Shaping a minibinder against a PepSY-like protein

A tryptophan sits in a loop near the C-terminal end of the target, with lysines close by on either side. The target is a beta-lactamase-inhibitor-like, PepSY-like protein from Chitinophagaceae, possibly one domain of a longer chain, and the binder was a helical miniprotein of 65 residues. Nothing was tested at the bench: structures and effects on binding alike are a model's predictions.

Target sequence: MKQSFLLLISLSLFVHTSFAQRIPESKVPASCVQAFHKLYPQVKNYFWEKEHQNFEANWKENGLDHSVAFSATGVFAGSEIDVPLSQIPPQIRDYAAKHHLDIKEASINEDAQHRKTYELDDAKGMAYIFDVQGKWIKTQKAD

Starting binder: MSEEEREDMREMYQVFVELFRERAGSLSPEKIREAQRILAEIKAVMDTDSEGARELFERLLSILR

This is the structural model for those sequences.
Amino acid sequence: MKQSFLLLISLSLFVHTSFAQRIPESKVPASCVQAFHKLYPQVKNYFWEKEHQNFEANWKENGLDHSVAFSATGVFAGSEIDVPLSQIPPQIRDYAAKHHLDIKEASINEDAQHRKTYELDDAKGMAYIFDVQGKWIKTQKAD
Amino acid sequence: MSEEEREDMREMYQVFVELFRERAGSLSPEKIREAQRILAEIKAVMDTDSEGARELFERLLSILR
Repeated sequence: MKQSFLLLISLSLFVHTSFAQRIPESKVPASCVQAFHKLYPQVKNYFWEKEHQNFEANWKENGLDHSVAFSATGVFAGSEIDVPLSQIPPQIRDYAAKHHLDIKEASINEDAQHRKTYELDDAKGMAYIFDVQGKWIKTQKAD
Repeated sequence: MSEEEREDMREMYQVFVELFRERAGSLSPEKIREAQRILAEIKAVMDTDSEGARELFERLLSILR
């Protein structure tokens, strides 16, 4: 589970994590709510979180956790589906095995330009990002 | 090499510098020198050769994990 770190940051400087704070829909910009309903008209049970400058809708569908994020003006900022590792292409799973990664979570993501990526999160708090051909494109700290 | 790729490489470089700082106390002196050498190589190529930089990042990951 990702946690918002903003409420826990005092004067101590820690490795930053994004903290997502659950908020009522009445505090979400109308443009985000409208964009969400346009993209996902079938979703009836969902909740919002604020993450940095973005607003993220979260729901469960077919047993999988889904999220979609928008800017404060309702512009699509990305989406994520948490999936079993078996739904990740085998060449990416081979990468994890080659590097002895202890994978805890996997997801299918879209960035703000709707480019699809795969993400593996390991037990040491690292996220490994791959393109649709299975090429490792970057590693970053997981939230 | 696109500007987006360059920004990704620079961000990844900073992540690995931080990872090295976190792990250095558990590394042998020889591995510390090897990791420092690889970091210097990444910095030299990351703005112009993304594939070369990625290969170096993979070698660094095997040392630091």

The starting binder, which could not be placed reliably on the target, served as the first working design. It was mutated from E to N at position 18, in helix 1, and from E to Q at position 58, in helix 3. Neither glutamate had an assignable partner. The result was a predicted loss. The placement stayed uncertain, so no contact explained the cost of removing these negative charges, and the mutations were dropped.

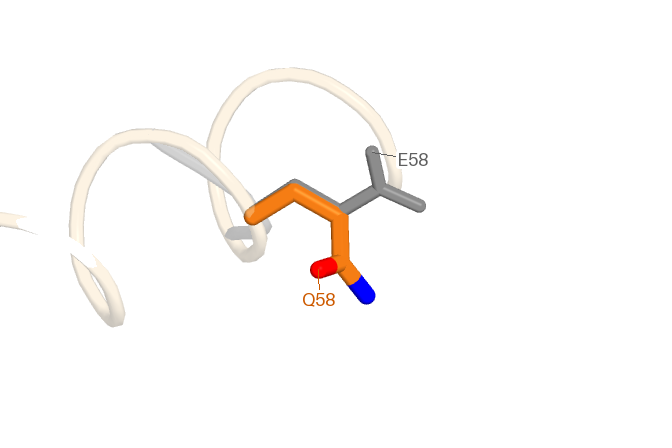
E to Q at binder position 58, superposed, with the old side chain gray and the new one orange; target residues, blue in close-ups, are too distant to appear. Dashes in these pictures mark polar contacts in a single prediction; only those that persist from model to model count as bonds in the text.

Next came S to D at position 62, in helix 3, and R to Q at position 65, the C-terminus, again with no known contacts to lose. Predicted affinity rose, and this became the working design. The binder now had a defined position, with D62 hydrogen-bonded to the target's H99 and Q65 brushing its H99, H100, L101 and K124. A less positive helix end plausibly suited this lysine-rich surface, although the two mutations could not be credited separately.

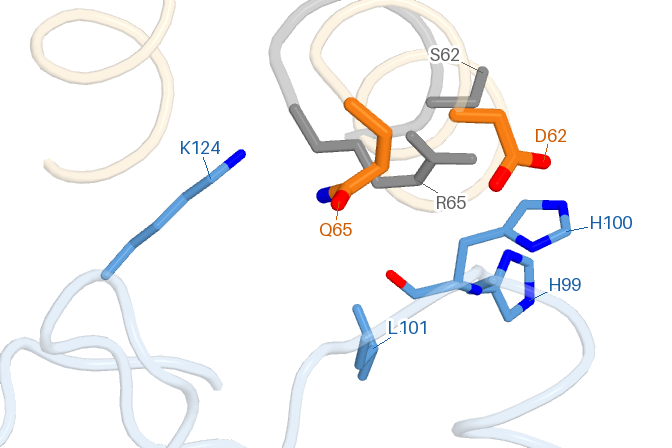
S to D at position 62 and R to Q at position 65, beside target H99, H100, L101 and K124.

The binder's E18, which now formed a salt bridge with target K141, was shortened by E to D at position 18. Predicted binding was essentially unchanged. The aspartate only grazed K141, suggesting that the bridge contributed little, and the glutamate was retained.

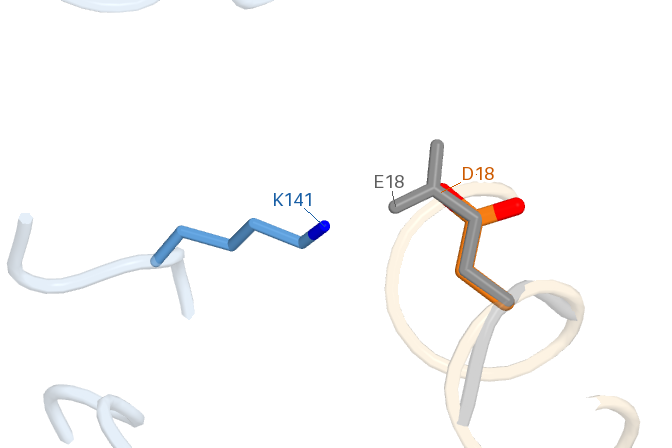
E to D at position 18, superposed, with target K141.

Another design combined F to Q at position 16 with L to E at position 64. The phenylalanine had rested against the target's W136 and T139, while the leucine had no lasting partner. A large loss was predicted, and both mutations were discarded. The binder could no longer be placed with confidence. Losing a hydrophobic ring from the interface was the likelier cause, though the charge at 64 may have contributed.

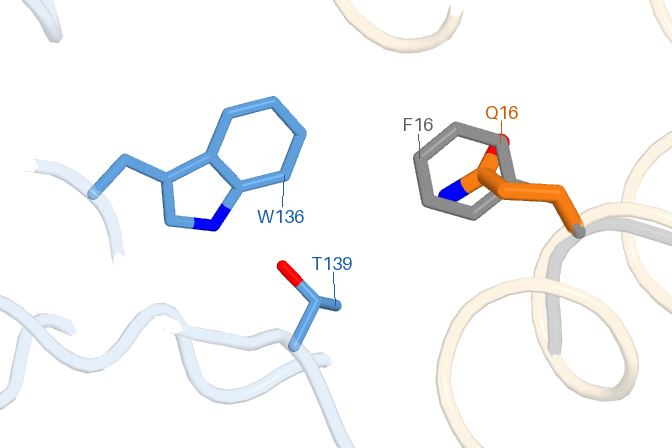
F to Q at position 16, overlaid on the earlier pose, with target W136 and T139.

Q to V at position 65 replaced the glutamine that lay lightly against target H99, H100, L101 and K124. This design was expected to be a weaker binder and was set aside. The valine grazed much the same patch, with Y128 in place of K124. Elsewhere, binder E4 lost its salt bridge to R115, E58 lost its hydrogen bond to Y95, and R54 moved its backbone hydrogen bond from W136 to I137. A branched, greasy residue may have fitted this exposed end poorly and disturbed the seating.

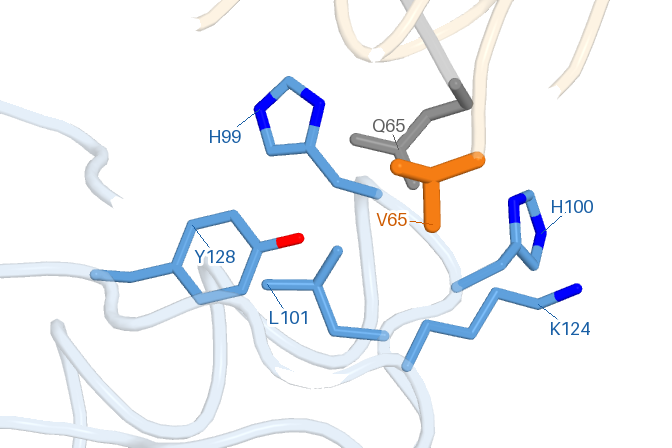
Q to V at position 65, with target H99, H100, L101, K124 and Y128.

In helix 1, L to Y at position 19 altered a residue that made no consistent contact with the target. The predicted gain was large, and the tyrosine entered the working design. Y19 lay against the target's K124 and M126, probably because it could reach a surface the leucine had missed, with a polar tip compatible with the lysine. The interface also adjusted: binder R54 settled against W136 and hydrogen-bonded to the I137 backbone, while F16 left W136 and E4 left R115.

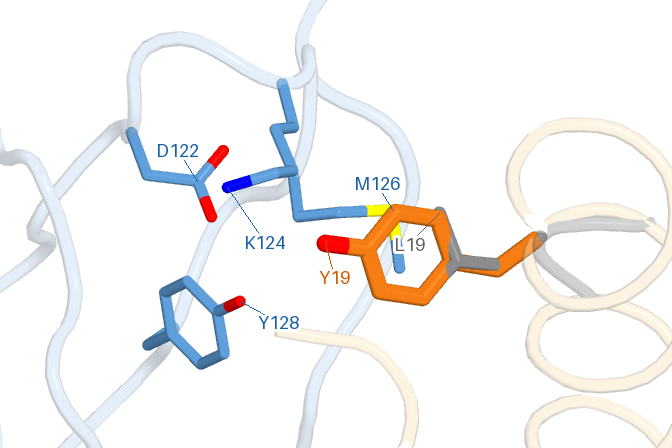
L to Y at position 19, superposed, with target D122, K124, M126 and Y128.

D to P at position 8 changed another helix 1 residue without a regular partner. It was computed to be strongly unfavorable and was not kept. The proline found no partner either, and the binder docked differently. Proline cannot donate a helical backbone hydrogen bond, so it probably distorted the helix.

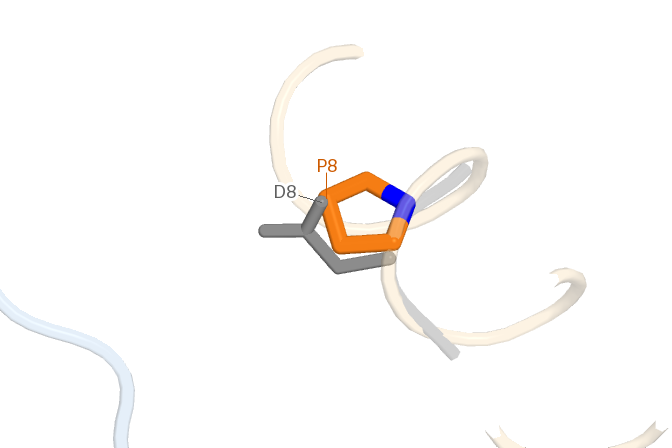
D to P at position 8, superposed, with no target residue close enough to show.

In helix 3, S to G at position 50 removed a side chain that also stood clear of the target. Predicted affinity fell sharply, and the serine stayed. The binder adopted another pose, with G50 just reaching the target's F19, far along the sequence from the previous site. The flexibility of glycine may have loosened the start of the helix.

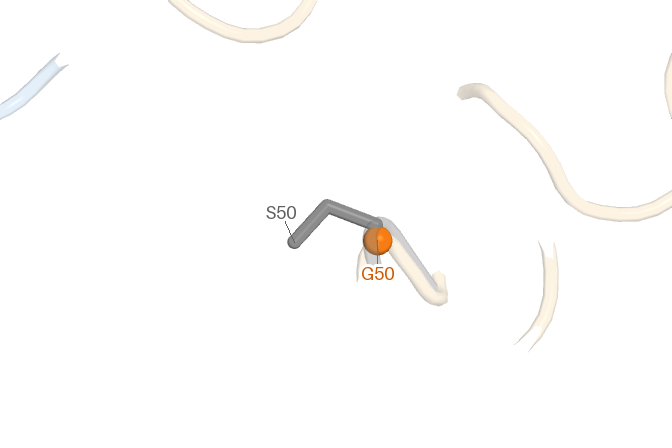
S to G at position 50, superposed, with no target residue within drawing range.

The binder's E7 likewise had no persistent contact when it was mutated, E to L at position 7. The prediction was about level with the working design, which stood. The pose differed, but the leucine engaged nothing, so the added hydrophobic surface apparently went unused.

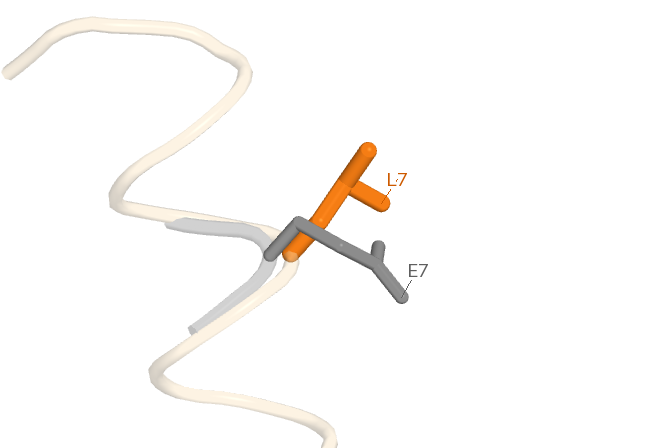
E to L at position 7, superposed, with no target residue nearby.

F to H at position 16 exchanged the ring that leaned on target T139 for a smaller, polar one. This was predicted to weaken binding greatly and was rejected. The binder relocated, and H16 hydrogen-bonded to the backbone of the target's R22. Together with the earlier glutamine, this suggested that position 16 needed hydrophobic bulk, perhaps to support the binder's own core as well as the interface.

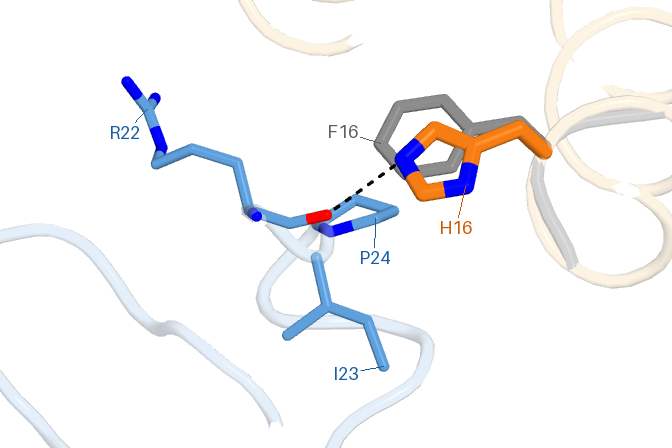
F to H at position 16, superposed, with target R22, I23 and P24.

Q to L at position 14 involved a binder residue that did not regularly meet the target. The model predicted a loss, so the glutamine remained. The leucine made no lasting contact and the pose changed; the contacts did not explain why.

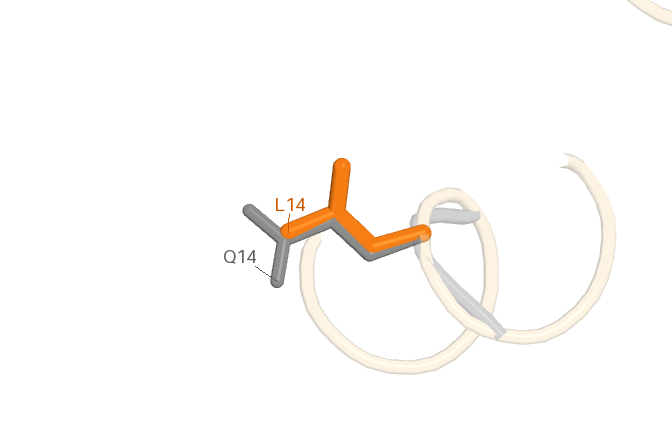
Q to L at position 14, superposed, with no target residue near enough to draw.

E to M at position 18 was then paired with E to N at position 51. By this stage binder E18 had no stable partner, and E51 only skimmed target K135. The pair was computed to be unfavorable and was left behind. In an altered pose, M18 brushed the target's K27 and N51 held no contact. As in the first design, two acids had gone, which may have reduced attraction to a basic site.

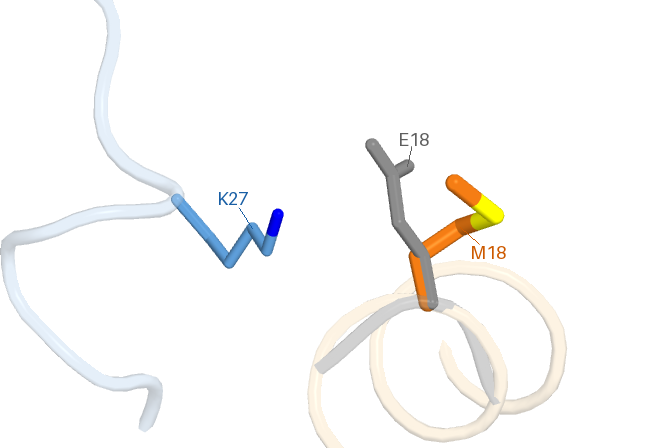
E to M at position 18, superposed, with target K27.

M to S at position 12 came together with G to R at position 52. The methionine had lain across target W136, K138 and T139, whereas the glycine was away from the interface. The design was expected to be a stronger binder and became the working design. S12 still touched W136 and now hydrogen-bonded to the T139 backbone, while R52 did not engage the target. Binder D8 came against I137 and E4 regained R115, although R54 and E58 lost their hydrogen bonds to I137 and Y95. The small serine may have let helix 1 approach the strand more closely, and replacing glycine may have steadied helix 3, but neither effect was isolated.

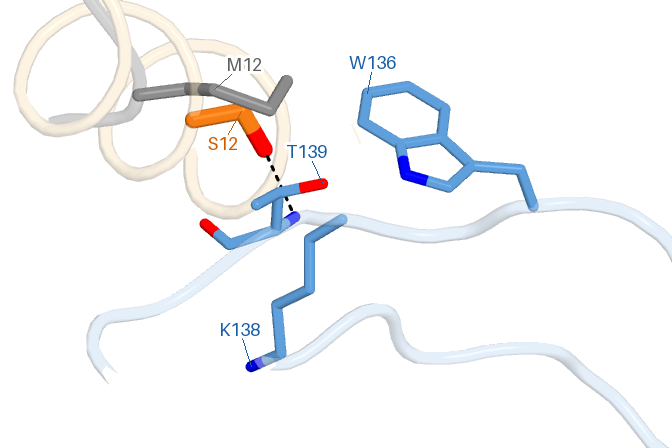
M to S at position 12, with target W136, K138 and T139.

R to Y at position 54 replaced an arginine that rested on target K135 and W136 and hydrogen-bonded to the W136 backbone, at the price of putting its charge near the lysine. The computed effect was neutral, and the arginine was kept. Y54 preserved the packing against W136, and binder E58 traded its Y95 contact for a hydrogen bond to H99. Relief of repulsion may have offset the lost backbone bond.

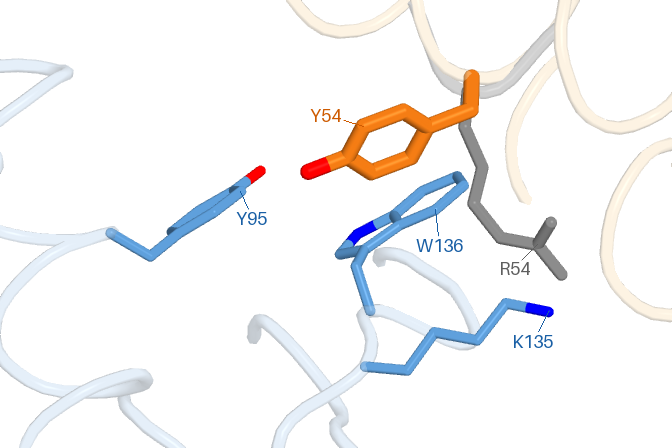
R to Y at position 54, with target Y95, K135 and W136.

The same R to Y at position 54 was also combined with M to Y at position 9, whose methionine lay against target W136 too. Predicted affinity held steady, and neither was adopted. Both tyrosines met W136, Y54 also reached K135, and binder D8 exchanged its I137 contact for a salt bridge to R115. Extra aromatic rings seemed to add little around a tryptophan that was already covered.

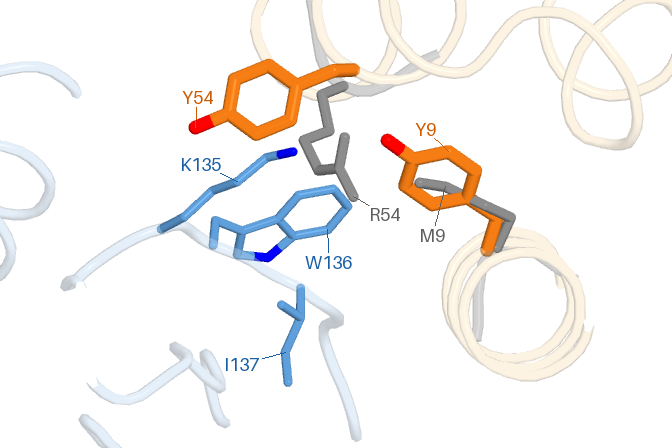
M to Y at position 9 and R to Y at position 54, with target K135, W136 and I137.

R to M at position 21 changed a helix 1 residue with no sustained target contact. It made no appreciable difference to predicted binding and was not carried forward. The methionine also stayed out of the interface, consistent with a tolerant position.

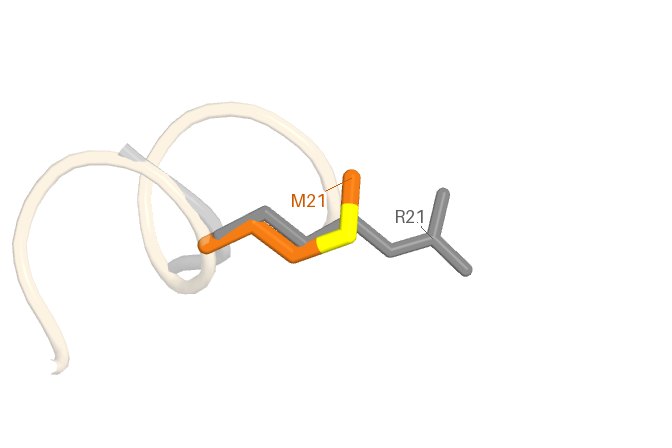
R to M at position 21, with no target residue in range.

Y to E at position 19 was accompanied by L to D at position 64. The tyrosine had covered target K124 and M126, and the leucine had grazed K124. The prediction was roughly a tie, leaving the working design in place. E19 kept the M126 contact, while D64 had none. Binder Q65 gained a hydrogen bond to H100 and D62 nestled against H99, but L61 lost L101. A ring at 19 was thus not indispensable in this pairing, perhaps because added negative charge and the new contacts compensated.

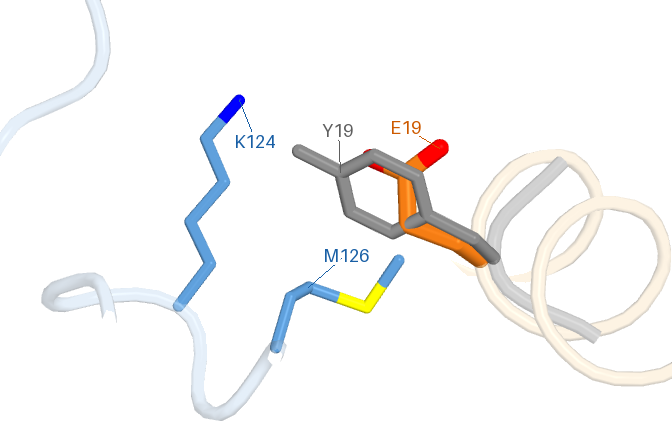
Y to E at position 19, with target K124 and M126.

M to Q at position 9 and L to I at position 64 altered the residues lying against target W136 and just reaching K124, respectively. Predicted binding again scarcely moved, and neither was kept. Q9 only skimmed W136, I64 made no regular contact, and binder Q65 hydrogen-bonded to the H99 backbone. Both mutated positions appeared to be peripheral.

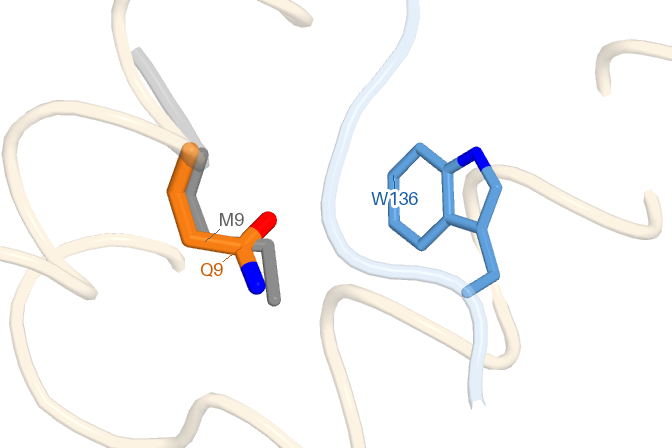
M to Q at position 9, with target W136.

The best design overall carried five mutations: M to S at position 12, L to Y at 19, G to R at 52, S to D at 62 and R to Q at 65. It had a confidently modelled interface and was expected to be a much stronger binder than the start.

Final binder: MSEEEREDMRESYQVFVEYFRERAGSLSPEKIREAQRILAEIKAVMDTDSERARELFERLLDILQ

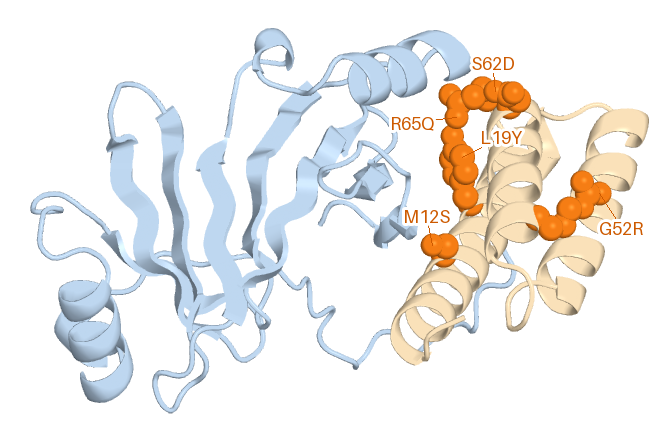
The final complex, with the target pale blue, the binder pale orange and side chains that differ from the start as orange spheres.

For this target, the predictions favor two helices closing around W136, which met binder M9, S12, R54 and F57. Along helix 1, they favor hydrophobic V15 and F16 over the target's T139, and a side chain at 19 that reaches M126, with tyrosine the best-supported choice. A small hydrogen-bonding residue at 12 suited the T139 backbone, though it was only tried alongside R52. Positions 9 and 54 accepted more than one kind of side chain.

In helix 3, the favored arrangement put hydrophobic L61 against target Y95, H99, L101 and Y128, aspartate at 62 beside H99, and a polar residue at 65. Binder acids answered the basic rim, pairing E4 with R115, D8 and E11 with K138, E22 with K141 and E58 with K98, although these final bridges were not individually tested. The predictions argue against polar replacements at 16, proline at 8, glycine at 50, valine at 65 and removing acids in pairs, and they give no reward for hydrophobic side chains that never reach the target.